# Shaping a minibinder against a Bacillus DUF5412 family protein

The target was a DUF5412 family protein from Bacillus, possibly a single domain of it: MFSLQGVPKGELIQTVKSPDGKYLIKTYFHNAGSLSADAVRGELVNLNTDSAENIYWNYPDADPYIEWVNKDSVRIGDQTLDISKKETYDWRDDDNHIKEMPKQFIK

The starting design was an 89-residue minibinder: SSASKSKFSLGKLSKEILEELISRAKEAAKLEGEERDKAAKEIAEALAKYGEDAFEQIIELILNASDEDKFFYNDVLYLSIMAYKALNQ

Co-folded model of the target and the binder:
């Protein structure tokens, strides 16, 4: 489920405008305390409609690089998303990420 | 090897407790809202005591789960890893 119902707003850490000026990527840092990961939520804002939708949810994450590849594609961390195709990333769908989690966080 | 003669009596009980915790996770996946989040946290903290044995079983649970249930089990795995780290460092 890519809905993040009940998640606090988070702390805005970066805003990056698209090359054609139509969109913003806003990234938010989410800290849930000592027993939970830090996470990053990426929000796509359409500046013409003022609509916003989540397109990136990664756990653990703190400060991914953001780079627009062209007018329609943005790189957020290791993910390149084509917003014209409504592509999104949610780590919970990424089986390889899940399999490697213990190894990455335990020694 | 770690073959001291005094430690072989605990493995079967630990496996039974671990299996019960995995069963509780399957039941908790059907919950919603704060109740679900609370259950994930409680189960993950208990699982963390079993370290890699727990992680292996949760990963298998995730990989065999429906898309709907994967999100809950992923949260349990992550919380277990973080709780395990807190216990050891």
């Amino acid at each position: 489920m890519f809905s993040l119902q009940g998640v606090p707003k988070g702390e805005l850490i970066q805003t990056v405008k698209s090359p054609d000026g139509k969109y913003l990527i806003k990234t938010y840092f989410h800290n849930a305390g000592s027993l939970s990961a830090d996470a990053v939520r990426g929000e796509l804002v359409n500046l013409n409609t003022d609509s916003a939708e989540n397109i990136y949810w990664n756990y653990p994450d703190a400060d991914p690089y953001i780079e627009w590849v062209n007018k329609d594609s943005v790189r957020i961390g290791d993910q390149t998303l084509d917003i014209s195709k409504k592509e999104t990333y949610d780590w919970r769908d990424d089986d390889n990420h899940i399999k490697e989690m213990p190894k990455q966080f335990i020694k | 090897s770690s073959a001291s003669k005094s430690k072989f009596s605990l493995g079967k009980l630990s496996k039974e407790i671990l299996e019960e915790l995995i069963s509780r996770a399957k039941e908790a996946a059907k919950l919603e809202g704060e109740e679900r989040d609370k259950a994930a946290k409680e189960i993950a903290e208990a699982l963390a005591k079993y370290g890699e044995d727990a992680f292996e079983q949760i990963i298998e649970l995730i990989l065999n789960a429906s898309d709907e249930d994967k999100f809950f089990y992923n949260d349990v795995l992550y919380l277990s890893i973080m709780a395990y780290k807190a216990l050891n460092q």

The binder met the target with helices 3 and 4. From helix 3, Phe55, Ile59, Ile62 and Leu63 lay along a largely helical stretch of the target between Asp95 and Ile106. From helix 4, Asn74 rested on target Trp91, Tyr78 reached the target loops around Ser36 and Tyr59, and Ile81 sat against target Met101, Pro102 and Phe105.

Every structure and outcome here reflects a computer model's view of the interface, not a laboratory measurement.

## 1. F71Y/N74R/L77V

The predicted outcome of F71Y/N74R/L77V was a loss of binding relative to the starting design. On helix 4, Phe71 had grazed target Arg92, Asn74 had touched target Trp91, and Leu77 had lacked a steady partner. The mutant could not be placed reliably on the target, and no single mutation could be blamed.

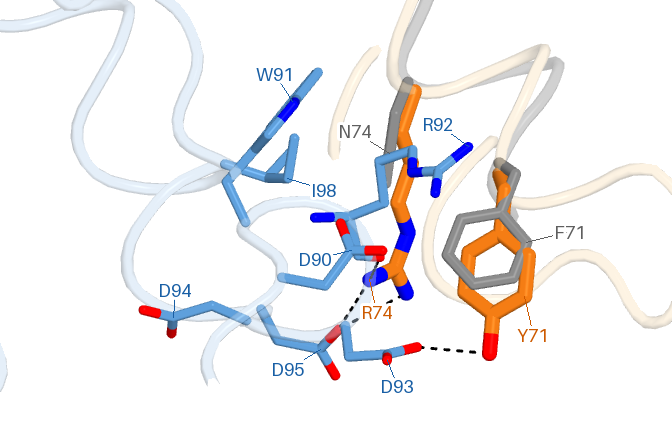
N74R and F71Y near target Trp91 and Arg92, with old side chains in gray, new ones in orange and target residues in blue. In every panel, a dashed line is a polar contact in that particular model; some don't hold up in repeat predictions, and the text doesn't count them.

## 2. F71D

Comparing F71D with the current lead, still the starting design, gave the lead a large advantage in predicted binding. Phe71 had only brushed target Arg92, so its contacts hardly explained the loss, and the mutant had no dependable pose. Possibly a carboxylate was unwelcome near target Asp90 and Asp93.

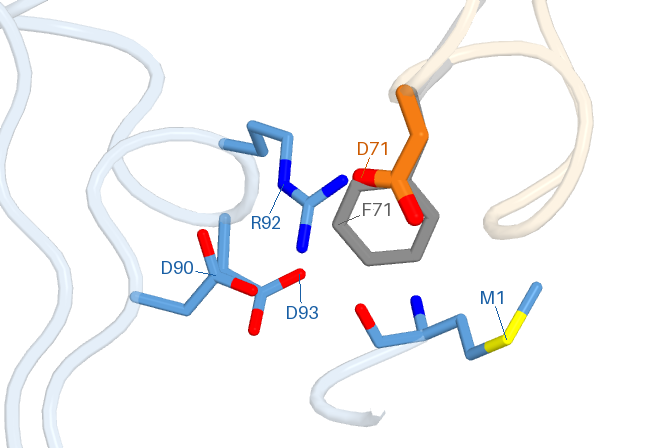
F71D overlaid on the earlier pose, with target Asp90, Arg92 and Asp93.

## 3. I62V/L63R/Y84V

Judging by the prediction, I62V/L63R/Y84V probably impaired binding severely. Ile62 had covered target Ile98, Leu63 had lain against target Asp95 and Lys99, and Tyr84 had met target Ile106. No convincing complex emerged. The smaller valines may have left gaps, or arginine may have repelled target Lys99.

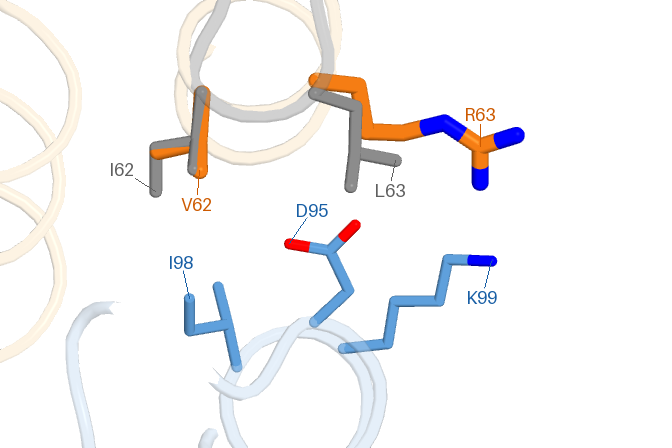
L63R and I62V overlaid on the earlier pose, with target Asp95, Ile98 and Lys99.

## 4. Y78A

Relative to the current lead, Y78A made the predicted interaction weaker. Tyr78 had spanned target Ser36, Ala37, Tyr59, Pro60 and Phe105, linking separate parts of the site. Alanine's methyl group presumably could not fill that space, and the mutant's placement was uncertain.

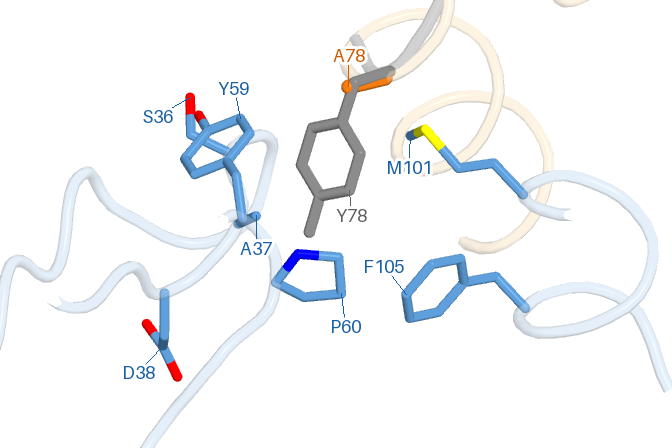
Y78A overlaid on the earlier pose, with target Ser36, Tyr59, Pro60 and Phe105.

## 5. N74M

N74M was predicted to render the binder far more potent at binding than the current lead. Asn74 had touched only target Trp91, whereas Met74 also reached target Tyr59 and Met101. Binder Phe71 now settled against target Tyr59 and Trp91 too. A flexible, nonpolar side chain apparently suited this hydrophobic pocket better than a short, polar amide. This mutant became the current lead.

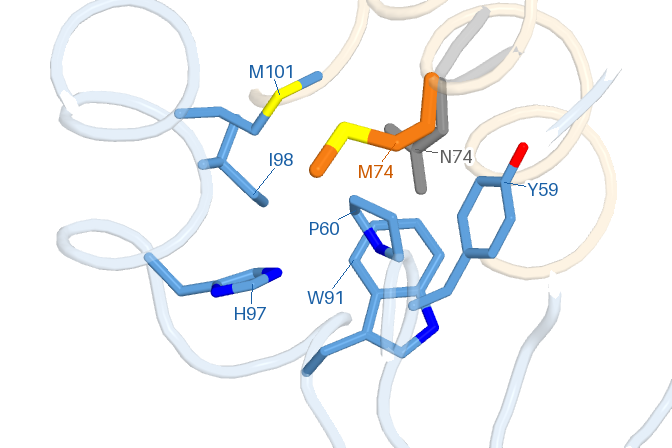
N74M, with the old binder overlaid on the new pose, among target Tyr59, Trp91 and Met101.

## 6. K38A

The modeled complex suggested that K38A left binding about unchanged from the current lead. Neither lysine nor alanine at this helix 2 position made steady contact with the target, which likely explains the indifference. Lys38 was retained.

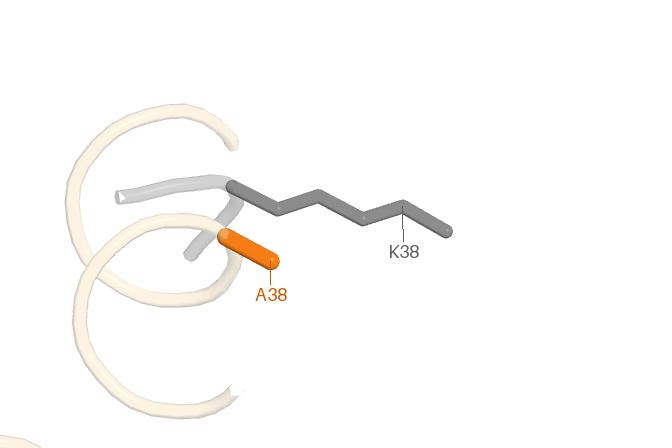
K38A, with no target residue close enough to be drawn.

## 7. M74L

The computed outcome of M74L was a large loss of binding. Met74 had fitted among target Tyr59, Trp91 and Met101, but leucine yielded no trustworthy pose. Hydrophobicity alone therefore seemed insufficient: the pocket may need methionine's longer, unbranched shape.

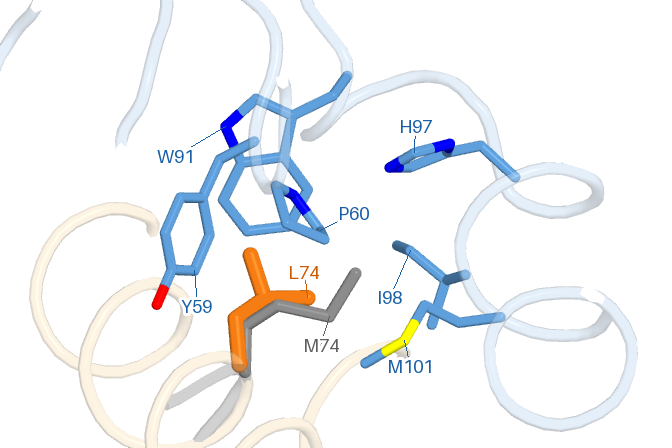
M74L overlaid on the earlier pose, with target Tyr59, Trp91 and Met101.

## 8. K70I

K70I versus the current lead went heavily to the lead in predicted binding. Lys70, on helix 4, had lain against target Trp91 and Arg92, and the mutant found no clear placement. Lysine can lay its long chain across a surface while keeping its charge in water, which short, branched isoleucine probably could not mimic.

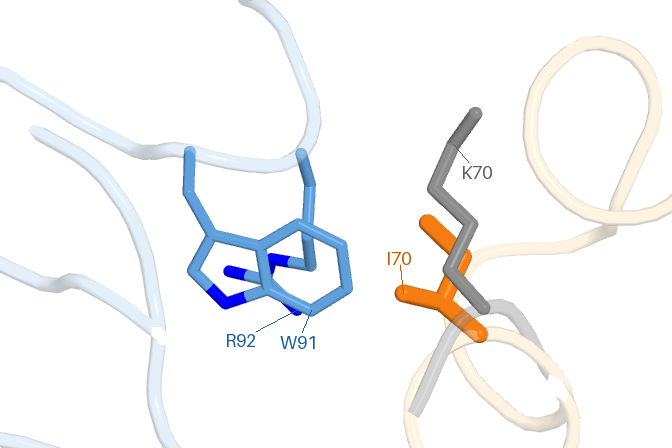
K70I overlaid on the earlier pose, with target Trp91 and Arg92.

## 9. D67E/K70A/I81N

By the model's estimate, D67E/K70A/I81N probably impaired binding greatly. Asp67 had touched target Arg92, Lys70 had met target Trp91 and Arg92, and Ile81 had nestled against target Met101, Pro102, Phe105 and Ile106. A polar asparagine on that hydrophobic patch was a plausible cause, as was the shortening of Lys70. The pose was unresolved and the effects could not be separated.

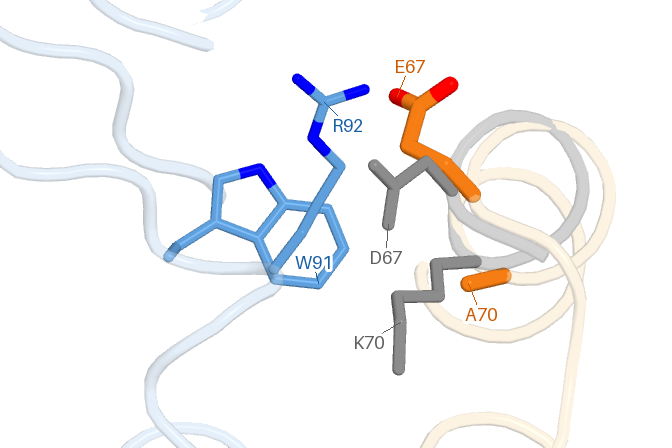
D67E and K70A overlaid on the earlier pose, with target Trp91 and Arg92.

## 10. I59Y

Compared with the current lead, I59Y made the modeled interaction much weaker. Ile59, on helix 3, had rested on target Lys99 and Pro102, while tyrosine gave no reliable complex. Its rigid ring may have been too bulky for the space against the target helix.

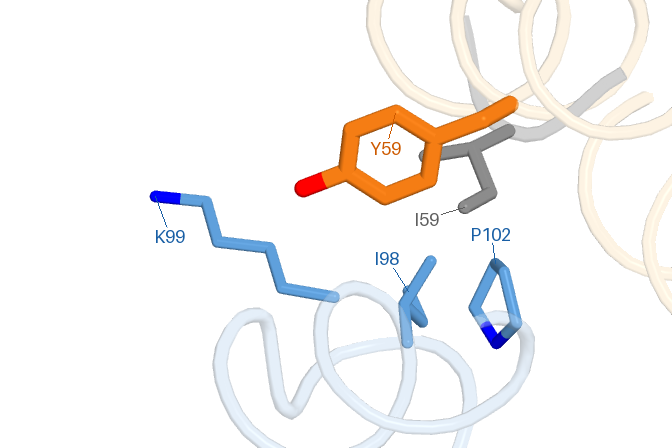
I59Y beside target Ile98, Lys99 and Pro102.

## 11. F71M

The prediction indicated that F71M may have made the binder more potent at binding. In the current lead, Phe71 had contacted target Ala39, Trp57, Tyr59 and Trp91. Met71 kept the aromatic partners, and the backbone of binder Asp67 gained a hydrogen bond to target Arg92. A more pliable nonpolar side chain perhaps let helix 4 seat better. F71M joined N74M in the current lead.

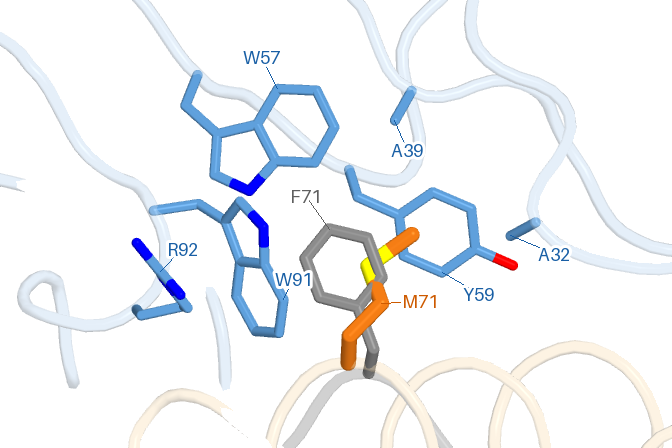
F71M among target Ala39, Trp57, Tyr59 and Trp91.

## 12. L63V/Y78N/M82Y

The modeled complex suggested that L63V/Y78N/M82Y loosened binding greatly. Leu63 had pressed against target Asp95, Ile98 and Lys99, a surface that Val63 merely skimmed. Asn78 hydrogen-bonded to target Ser36 and touched target Met101 but lacked tyrosine's broad coverage. Position 82 left target Phe105 and only grazed target Ser36, while binder Tyr84 lost target Ile106. The new hydrogen bond apparently could not repay so much lost packing.

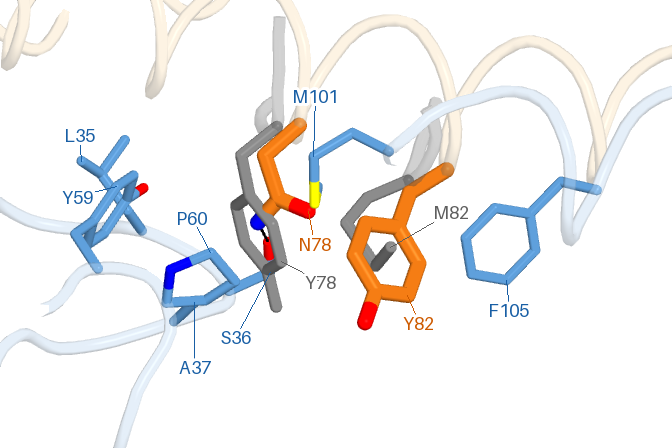
Y78N and M82Y near target Ser36, Met101 and Phe105.

## 13. L79R

The predicted outcome of L79R was no real change in binding. Leu79, on helix 4, had leaned on target Leu35, whereas arginine only brushed target Leu35 and Ser36. The leucine contact thus seemed to contribute little. Leu79 stayed in the lead.

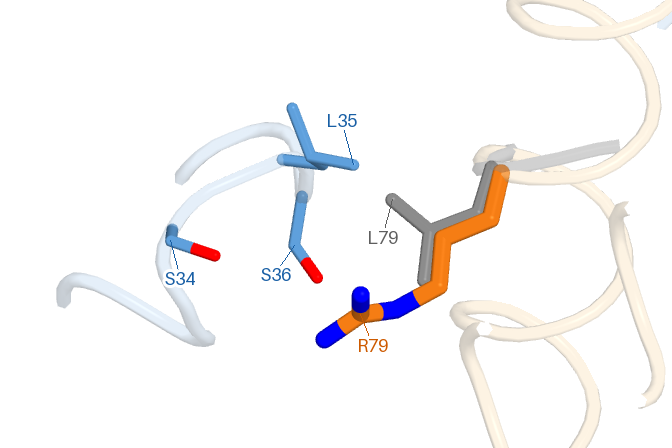
L79R beside target Ser34, Leu35 and Ser36.

## 14. D67K

D67K versus the current lead was a tie in predicted binding. Asp67, on helix 4, had sat near the like charge of target Asp93. Lysine formed a salt bridge there and still touched target Arg92. However, the hydrogen bonds from binder positions 67 and 70 to that arginine disappeared, perhaps cancelling the benefit. The lead was unchanged.

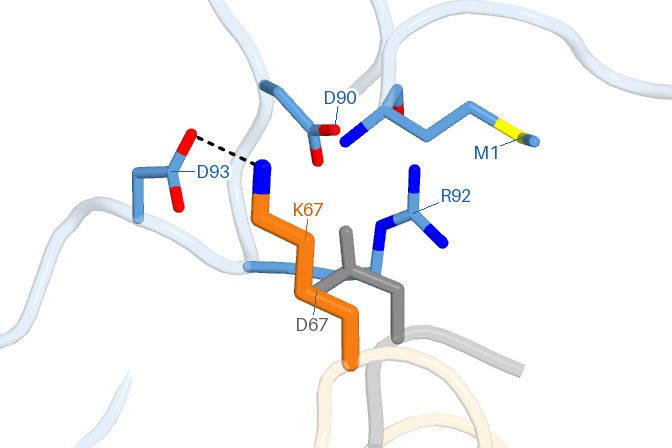
D67K near target Asp90, Arg92 and Asp93.

## 15. L79F

According to the model, L79F probably impaired binding. Phenylalanine kept the contact with target Leu35 and added target Ser36, and binder Asp37 also reached that leucine. Meanwhile, the backbone of binder Asp67 lost its hydrogen bond to target Arg92. The ring may have shifted helix 4, illustrating how extra local contact can carry a distant cost.

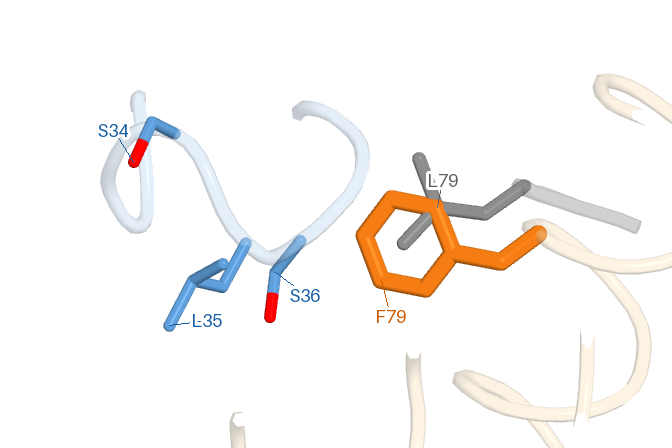
L79F beside target Ser34, Leu35 and Ser36.

## 16. I62V/Y78F/L79R

Relative to the current lead, I62V/Y78F/L79R made the computed interaction far weaker. Ile62 had met target Ile98, Tyr78 had covered target Ser36, Ala37, Pro60 and Phe105, and Leu79 had touched target Leu35. No credible pose remained. Because L79R alone had been neutral, suspicion fell on the smaller residue at 62, the missing hydroxyl at 78, or the combination.

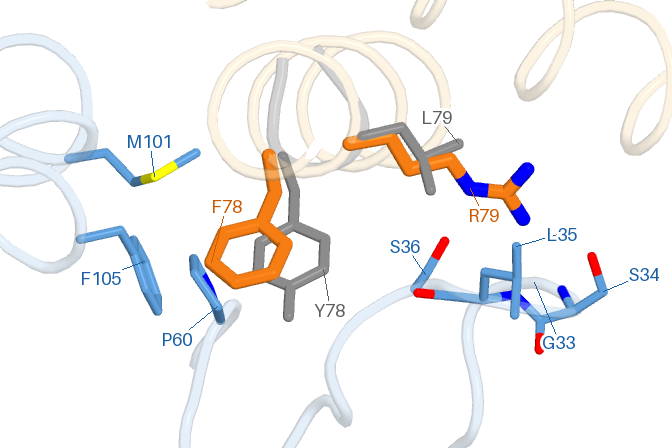
Y78F and L79R overlaid on the earlier pose, with target Leu35, Ser36, Pro60 and Phe105.

## 17. I59K/D75F/Y78V

As modeled, I59K/D75F/Y78V may have left the binder less potent at binding. Lys59 gave up isoleucine's contact with target Pro102 but hydrogen-bonded to the backbone of target Lys99 and Met101. Phe75 exchanged aspartate's hydrogen bond to target Tyr59 for contact with target Leu35, and Val78 retained only target Ala37. Binder Phe55 and Tyr84 also lost target Ile106, and binder Ile81 lost target Met101. Together, these losses presumably outweighed the gains.

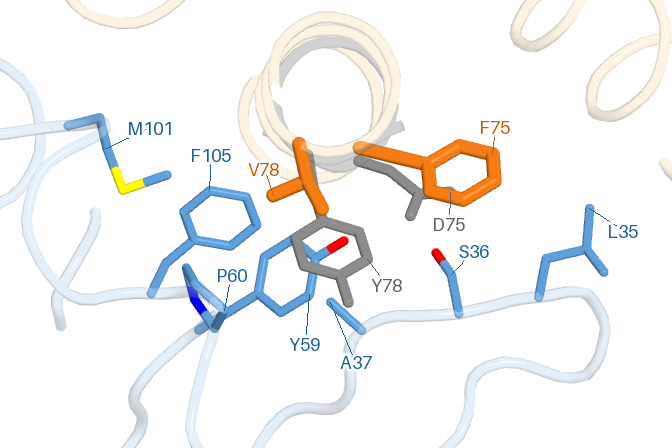
Y78V and D75F near target Leu35, Ala37, Tyr59 and Phe105.

## 18. I59Q/D67K/K85R

The modeled complex suggested that I59Q/D67K/K85R tightened binding over the current lead. Gln59 kept isoleucine's contact with target Pro102 and added hydrogen bonds to the backbone of target Ile98 and Lys99. Lys67 formed salt bridges with target Asp90 and Asp93. Arg85 only grazed target Phe105, giving up lysine's hydrogen bond to its backbone. Elsewhere, binder Tyr78 gained target Met101, while the hydrogen bonds to target Arg92 were lost.

Since D67K alone had tied, Gln59 was a plausible contributor, but it was never tested separately. All three mutations entered the current lead.

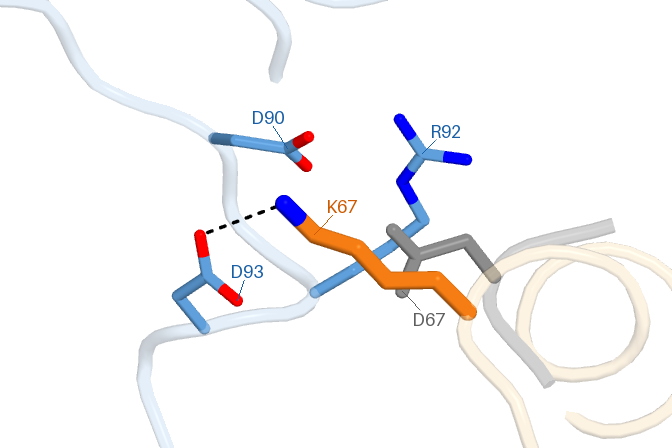
D67K with target Asp90, Arg92 and Asp93.

## 19. D75E

The predicted outcome of D75E was essentially unchanged binding. Asp75, on helix 4, had hydrogen-bonded to target Ser36 and Tyr59. Glutamate simply rested on that tyrosine, and binder Tyr78 lost target Met101. The contacts did not explain why this cost so little. Asp75 was kept.

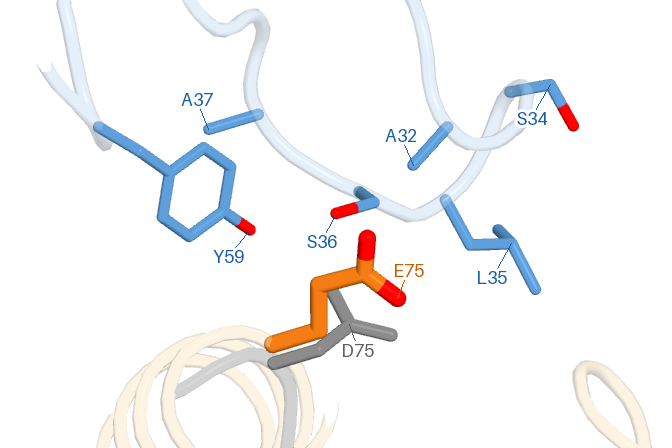
D75E near target Leu35, Ser36 and Tyr59.

## The resulting design

The best design overall was mutant 18, which carried I59Q/D67K/F71M/N74M/K85R and was predicted to bind far better than the start, with a confidently modeled interface.

Its sequence was: SSASKSKFSLGKLSKEILEELISRAKEAAKLEGEERDKAAKEIAEALAKYGEDAFEQIQELILNASKEDKMFYMDVLYLSIMAYRALNQ

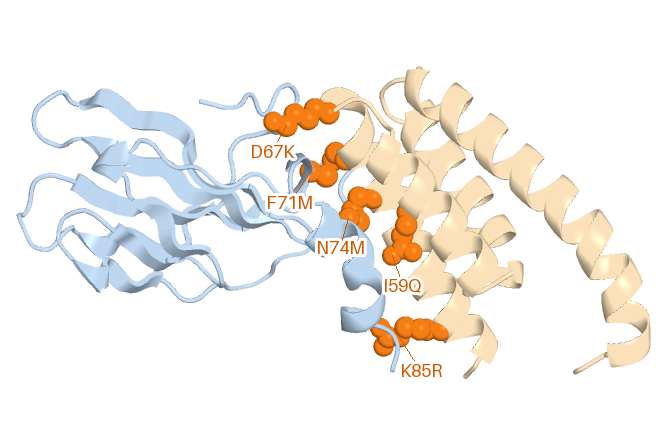
The whole final complex, with the target in pale blue, the binder in pale orange and the side chains that differ from the start as orange spheres.

## What this target wants from a binder

The predictions favored a hydrophobic center on binder helix 4. The clearest preference was for methionine at 74, reaching among target Tyr59, Trp91 and Met101, followed by methionine at 71 against target Trp57 and Tyr59. Tyr78 bridged target Ser36 and Phe105, and every mutant that replaced it fared worse. Nonpolar Ile62, Leu63 and Ile81 covered the target stretch from Asp95 to Ile106, although these were only ever changed alongside other residues.

Around that center, the favored design used polar side chains: glutamine at 59 to meet the target backbone, and lysine at 67 facing target Asp90 and Asp93. Their benefit appeared only jointly, together with Arg85. Position 75 accepted either acidic residue, and 79 accepted leucine or arginine.

The predictions disfavored leucine at 74, aspartate at 71, isoleucine at 70, alanine at 78, tyrosine at 59 and phenylalanine at 79. Overall, a side chain's shape and reach seemed to matter more than simply adding hydrophobic bulk or hydrogen bonds.